# Substitutions in a minibinder against a bacterial ATPase domain protein

The target is a bacterial ATP-binding region ATPase domain protein.

Target sequence: MQRVELRIPSIPIFERVVRASAAEVGSAAGFSPEQVEDLKLAVSEAVNNAIDHGNRGDVAKLVAVTFEIDGEKLEIRVSDQGGGIERIDVSRRVVDDATLDAGYLRGFGMYLISALVDDYEVDSSQQGTVLTLRLYRKDRQQ

Starting binder sequence: SELEDQIEEAEEIIEHLKKKIKKIKKEGIHSKASKKRFEKLMELLAFYTAKLKILEKKLEEEQQ

Predicted complex (target, then binder):
Amino acid sequence: MQRVELRIPSIPIFERVVRASAAEVGSAAGFSPEQVEDLKLAVSEAVNNAIDHGNRGDVAKLVAVTFEIDGEKLEIRVSDQGGGIERIDVSRRVVDDATLDAGYLRGFGMYLISALVDDYEVDSSQQGTVLTLRLYRKDRQQ
Amino acid sequence: SELEDQIEEAEEIIEHLKKKIKKIKKEGIHSKASKKRFEKLMELLAFYTAKLKILEKKLEEEQQ
Repeated sequence: MQRVELRIPSIPIFERVVRASAAEVGSAAGFSPEQVEDLKLAVSEAVNNAIDHGNRGDVAKLVAVTFEIDGEKLEIRVSDQGGGIERIDVSRRVVDDATLDAGYLRGFGMYLISALVDDYEVDSSQQGTVLTLRLYRKDRQQ
Repeated sequence: SELEDQIEEAEEIIEHLKKKIKKIKKEGIHSKASKKRFEKLMELLAFYTAKLKILEKKLEEEQQ
């Protein structure tokens, strides 16, 4: 298992650091150019959600990003230091009209993510939200 | 600027969605799963296209 960890302030300009790192990690791990582009955009949306909706732009709070690579998959964890989500519906993520209300931008960000990655999970607590993204190796038939 | 960065990001997403839609159309939309994926991609394209127009209007107003 290979692991890369980043921590950035909750400032939008630093999202680019995570996005560029995701592209390099995905490429170095042997994922296709299309998968690397998918990953780059999904990670960008995940970090923007953590900054905007999790930490709400509080510069004292960090966004932590972990890349874990093994023979089966690339797993990315994006963690914020917010108060958590009172109710989490994104683990069964299907976009409907009800998710377009007060959480409108967050709902469509997750909808984009669900179209780009193979699997995702949302885990929320008093210490913040962890979004896990997974990209499986395409020849993992065994 | 922040608006210019957001416009660039939306354009990147739109371009990527168009490529995926083009690919699924070429492969054919034969299964229930592929039809559902195609509809999802079209919805996302419509949303980000609308978002881009809003951002472009805001940038235009800011430059007055």

All structures and binding changes described here are computed predictions, not experimental observations.

## Phenylalanine in place of Leu41

With phenylalanine in place of Leu41, the candidate ranks level with the starting design, which remains the template for further substitutions. On the binder's second helix, leucine only grazes target Ala115. The ring packs against it, but binder Lys20 loses contact with target Leu116.

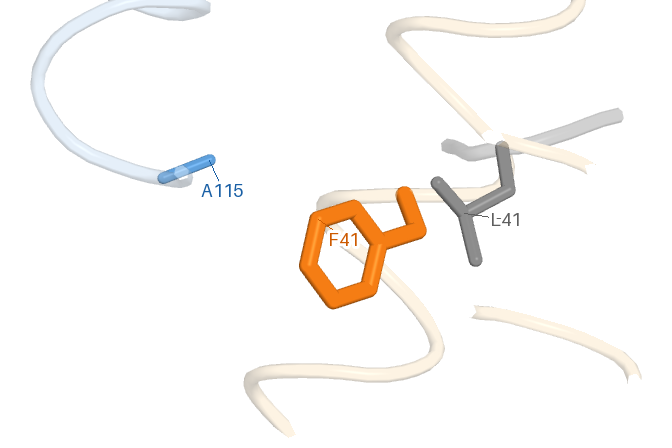
Phenylalanine (orange) in place of Leu41 (gray), with target Ala115 (blue). The close-ups each come from a single predicted structure, whose polar contacts are dashed; a bond that most other predictions lack is treated as absent in the text.

## Asparagine in place of Asp5

Asparagine in place of Asp5 is expected to help, and this candidate becomes the template. The substitution removes a negative charge from the first helix. Neither side chain holds a steady contact with the target, so the contacts leave the gain unexplained.

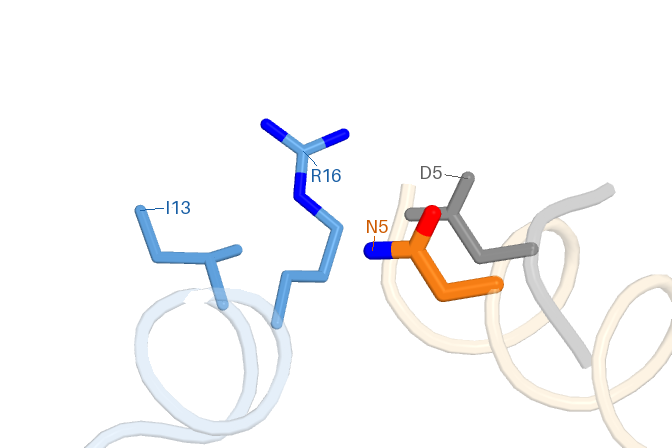
Asparagine in place of Asp5, with target Ile13 and Arg16.

## Phenylalanine in place of Glu2, valine in place of Lys40

Together, phenylalanine in place of Glu2 and valine in place of Lys40 rank lower. Binder Lys40, on the second helix, packs against target Tyr111 and Ala115 and hydrogen-bonds to Ser114, whereas valine reaches only Tyr111. Its shorter reach may matter, although position 2 also loses a glancing contact with target Pro12.

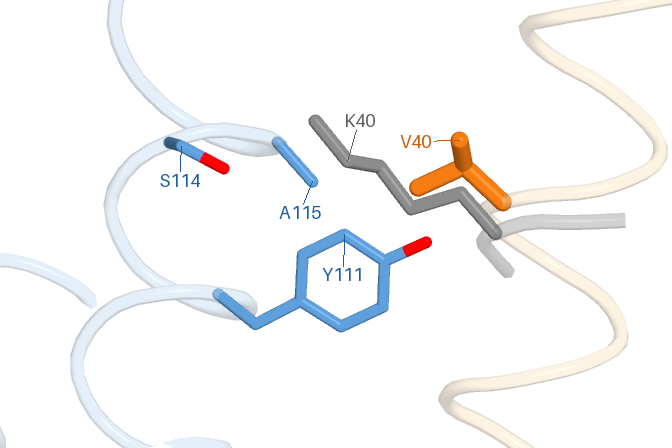
Valine in place of Lys40, with target Tyr111, Ser114 and Ala115.

## Tyrosine in place of Leu44

Tyrosine in place of Leu44 is expected to hurt severely. Leucine extends from the second helix into a hydrophobic patch of target Phe108, Tyr111 and Leu112. The tyrosine cannot be placed reliably, so a poor fit for its larger, hydroxyl-bearing ring is only a tentative explanation.

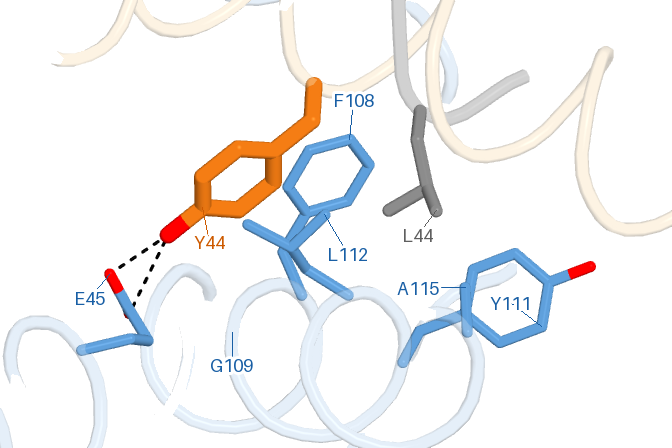
Tyrosine in place of Leu44, with target Phe108, Tyr111 and Leu112.

## Valine in place of Ile13, leucine in place of Tyr48

The candidate with valine in place of Ile13 and leucine in place of Tyr48 ranks far lower. The original residues meet target Leu112 from different helices. Valine keeps that contact, while leucine shifts to target Phe108. Two smaller side chains may leave the interface underpacked, though their effects are not separated here.

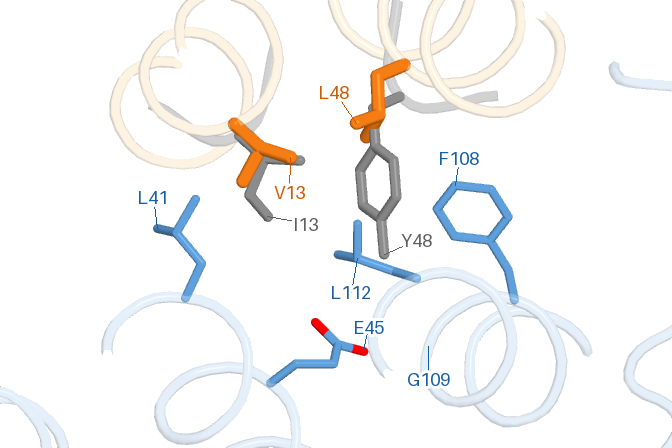
Valine and leucine in place of Ile13 and Tyr48, with target Leu41, Phe108 and Leu112.

## Leucine in place of Glu9, arginine in place of Lys22

Leucine in place of Glu9, with arginine in place of Lys22, ranks higher, and both first-helix substitutions enter the template. Glu9 hydrogen-bonds to target Asn48 but lies near the like-charged target Glu15. Leucine instead rests against target Ser44, while binder Ile13 and Tyr48 gain contacts with target Glu45. Less repulsion and better packing plausibly contribute. Position 22 makes no lasting contact either way, but its share cannot be excluded.

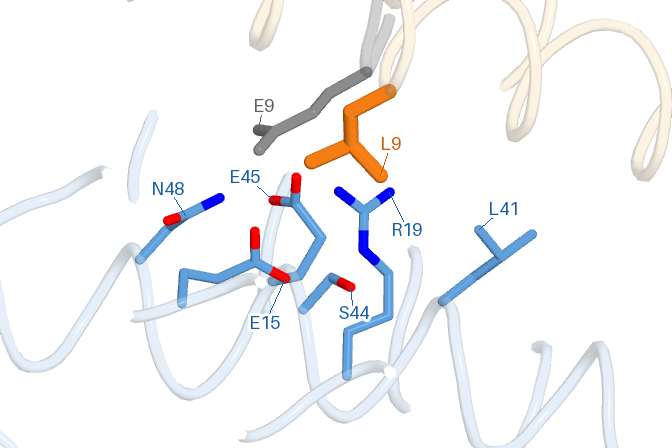
Leucine in place of Glu9, with target Glu15, Ser44, Glu45 and Asn48.

## Histidine in place of Asn5, glutamine in place of Lys40

Histidine in place of Asn5 and glutamine in place of Lys40 leave the ranking essentially unchanged, and the template stands. Asn5 now hydrogen-bonds to target Arg16; histidine adds bonds to target Glu15 and the Pro12 backbone. Glutamine preserves lysine's contacts, and binder Phe47 gains target Tyr104. The extra contacts bring no net predicted benefit.

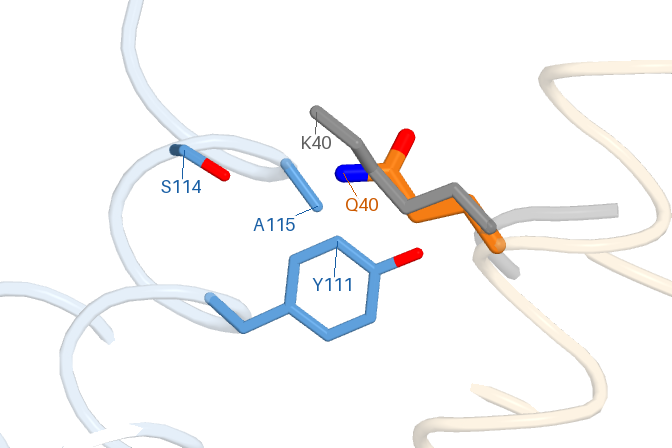
Glutamine in place of Lys40, with target Tyr111, Ser114 and Ala115.

## Valine in place of Arg37, tyrosine in place of Glu43

Pairing valine in place of Arg37 with tyrosine in place of Glu43 is expected to hurt. The second helix loses two hydrogen bonds, from Arg37 to the backbone of target Ala115 and from Glu43 to target Tyr111. Valine offers no replacement contact, and tyrosine's packing against target Phe108 and Tyr111 apparently fails to compensate.

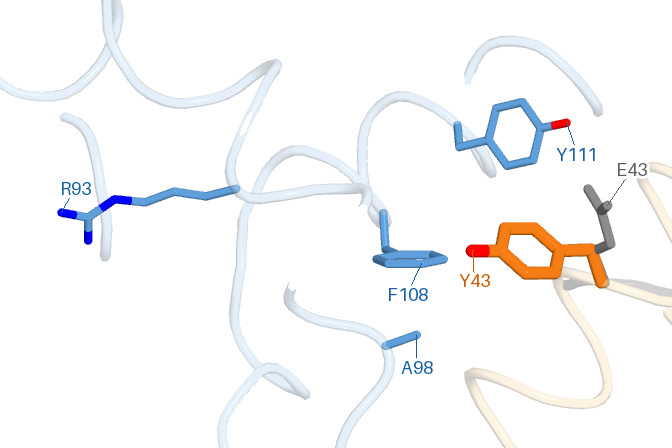
Tyrosine in place of Glu43, with target Phe108 and Tyr111.

## Aspartate in place of Glu43

Aspartate in place of Glu43 ranks alongside the template and is not adopted. The shorter acid exchanges a hydrogen bond to target Tyr111 for packing and a salt bridge with target Arg92, seemingly an even trade.

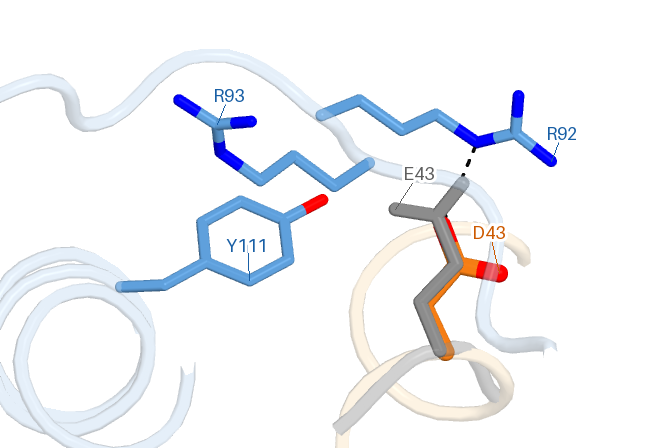
Aspartate in place of Glu43, with target Arg92, Arg93 and Tyr111.

## Leucine in place of Tyr48

On its own, leucine in place of Tyr48 ranks lower. Tyrosine lies against target Glu45 and Leu112 and hydrogen-bonds to Glu45, whereas leucine finds no steady partner. Binder Ile13 also loses its Glu45 contact. A long ring with a polar tip appears to suit this partly charged, partly hydrophobic surface.

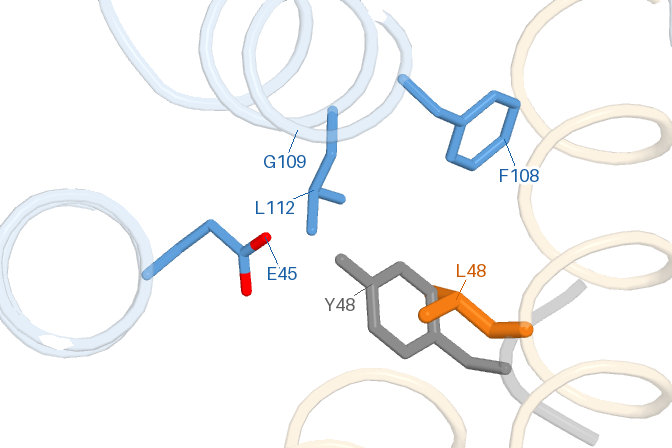
Leucine in place of Tyr48, with target Glu45, Phe108 and Leu112.

## Alanine in place of Leu9, methionine in place of Ala46

With alanine in place of Leu9 and methionine in place of Ala46, the candidate ranks far lower. Packing against target Ser44 disappears, as do binder Ile13's contact and Tyr48's hydrogen bond with target Glu45. Neither residue at position 46 engages the target, so lost bulk at position 9 is the likelier, though unproven, cause.

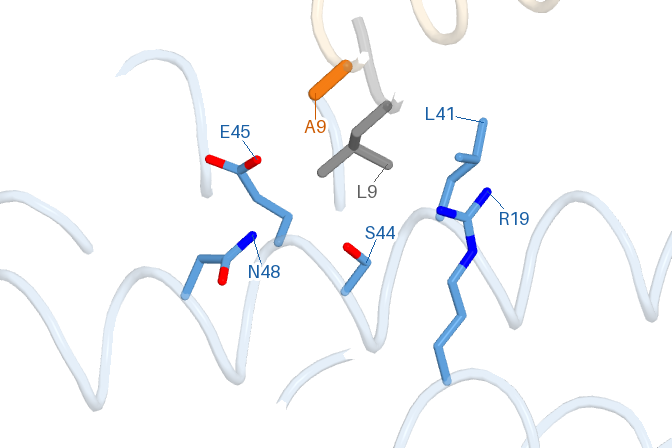
Alanine in place of Leu9, with target Ser44 and Glu45.

## Aspartate in place of Glu2

Aspartate in place of Glu2 is expected to make little difference, and the template is retained. Both acids touch target Pro12 from the start of the first helix, suggesting that this contact tolerates a shorter side chain.

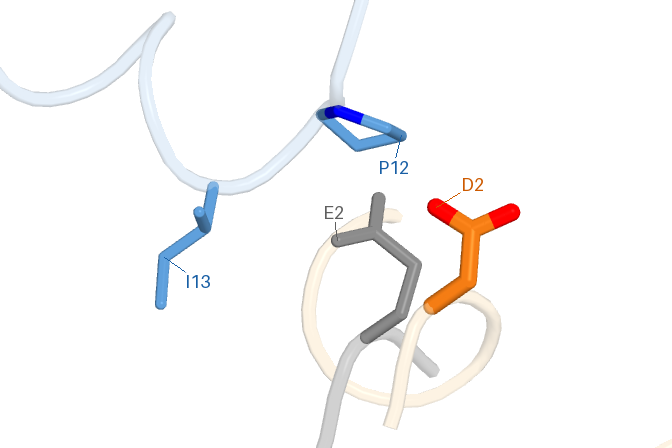
Aspartate in place of Glu2, with target Pro12 and Ile13.

## Tryptophan in place of Glu8, arginine in place of Phe47

Tryptophan in place of Glu8 and arginine in place of Phe47 are jointly expected to hurt. Position 8 gives up a salt bridge with target Arg16 to lie against Arg19. Phe47, on the second helix, contacts target Val95, Leu105 and Phe108; arginine loses Leu105 but adds Arg93, Tyr111 and a hydrogen bond to the Arg92 backbone. Either the broken salt bridge or a charge among hydrophobic residues could be responsible.

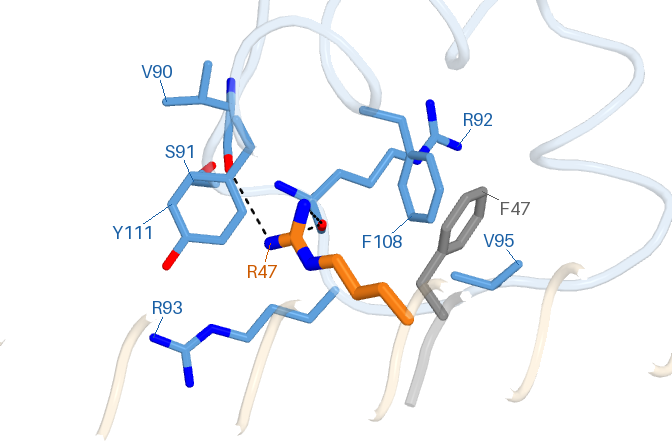
Arginine in place of Phe47, with target Arg92, Arg93, Val95, Phe108 and Tyr111.

## Aspartate in place of Glu2, phenylalanine in place of Leu44

Combining aspartate in place of Glu2 with phenylalanine in place of Leu44 ranks far lower. Aspartate keeps its target Pro12 contact and is neutral alone, which implicates phenylalanine. The ring adds target Phe108 and Ala115 to leucine's current partners, Tyr111 and Leu112. However, binder Arg37 and Lys20 lose target Ala115 and Leu116, respectively, suggesting that the bulk disturbs the surrounding fit.

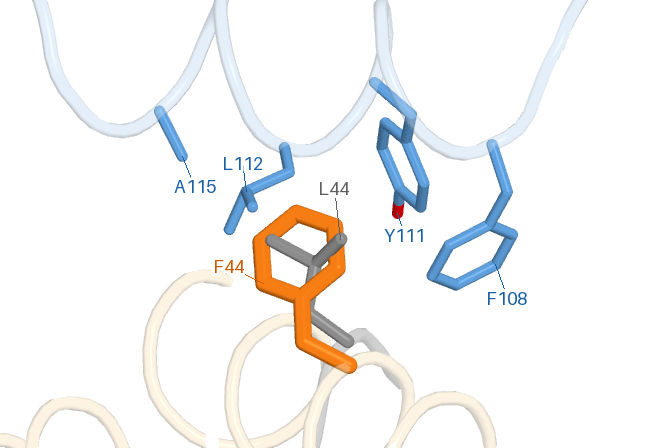
Phenylalanine in place of Leu44, with target Phe108, Tyr111, Leu112 and Ala115.

## Aspartate in place of Glu2, glutamine in place of Lys40

Aspartate in place of Glu2 together with glutamine in place of Lys40 is expected to help, and both join the template. Aspartate still touches target Pro12. Glutamine retains packing against target Tyr111 and Ala115 without the Ser114 hydrogen bond, and binder Phe47 gains target Tyr104. Each substitution, like the Tyr104 contact, also appears in a neutral candidate, so the gain has no clear structural explanation.

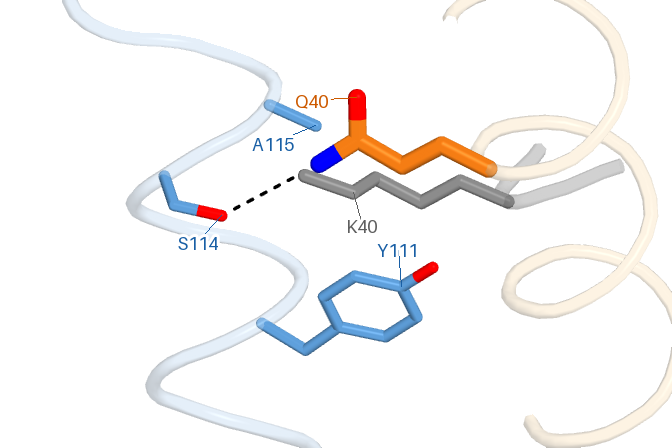
Glutamine in place of Lys40, with target Tyr111, Ser114 and Ala115.

## Asparagine in place of Lys20, tyrosine in place of Ile54

Asparagine in place of Lys20 with tyrosine in place of Ile54 ranks far lower. On the first helix, Lys20 forms salt bridges with target Glu34 and Asp38 and touches Leu116; the short, neutral asparagine merely brushes Glu34. On the second, Ile54 fits against target Val95, Asp96 and Leu100, of which tyrosine keeps only Leu100. Both losses may contribute.

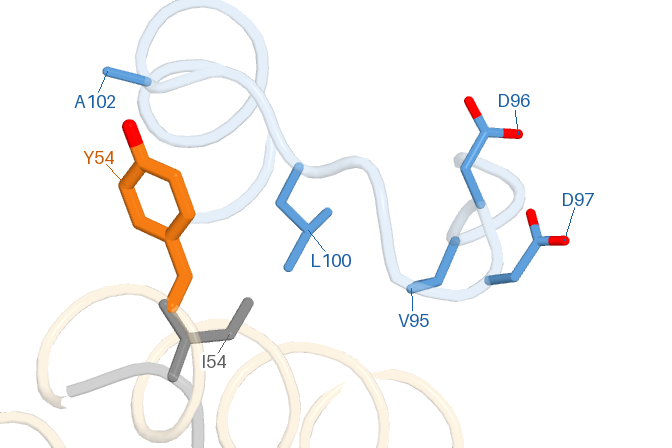
Tyrosine in place of Ile54, with target Val95, Asp96 and Leu100.

## Alanine in place of Arg37, proline in place of Ala46

The candidate with alanine in place of Arg37 and proline in place of Ala46 ranks lower. Alanine cannot supply arginine's hydrogen bond to the backbone of target Ala115. Position 46 has no steady target contact before or after, but proline may distort the second helix.

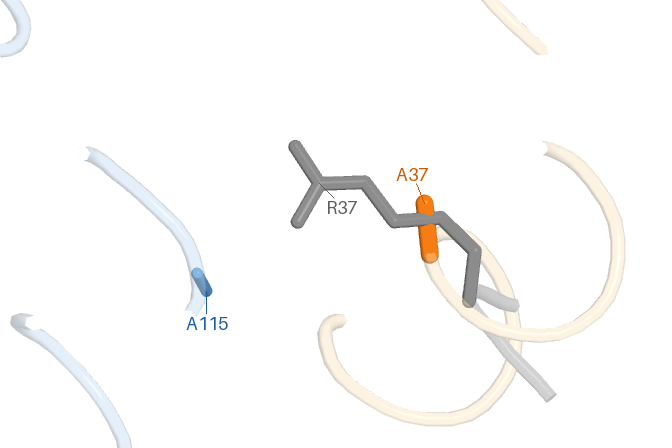
Alanine in place of Arg37, with target Ala115.

## The resulting design and the target's preferences

The best design carries Asp2, Asn5, Leu9, Arg22 and Gln40. It ranks far higher than the starting design, and its interface is confidently predicted.

Final binder sequence: SDLENQIELAEEIIEHLKKKIRKIKKEGIHSKASKKRFEQLMELLAFYTAKLKILEKKLEEEQQ

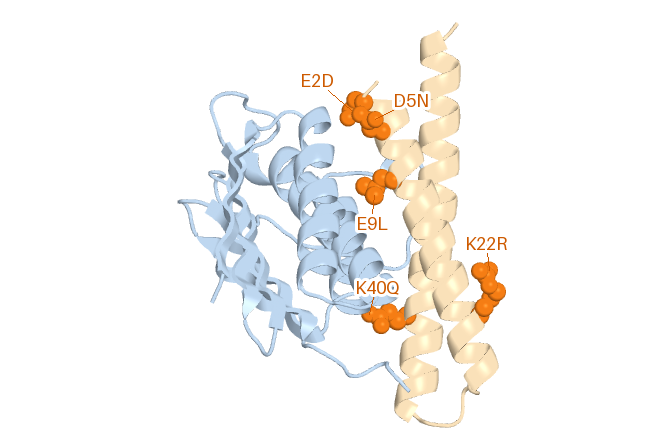
The final complex, with the target pale blue, the binder pale orange and the substituted side chains as orange spheres.

The predictions favor a closely fitted hydrophobic center. On the binder's first helix, aliphatic Leu9 and Ile13 cover target Leu41, Ser44, Glu45 and Leu112. On the second, Leu44 meets target Phe108, Tyr111 and Leu112, flanked by aromatic Phe47 and Tyr48, while Ile54 fits the target loop around Val95.

Around this center, they favor polar side chains with sufficient reach. Binder Lys20 faces target Glu34 and Asp38, Arg37 bonds to the target Ala115 backbone, and Gln40 lies along target Tyr111. Asparagine is preferred to aspartate at binder position 5, and either acid serves at 43.

The clearest things to avoid are aromatic rings at position 44 and leucine at 48. Paired substitutions also argue, less directly, against glutamate or alanine at 9, valine at 40, arginine at 47, tyrosine at 54, and removing the basic side chains at 20 and 37.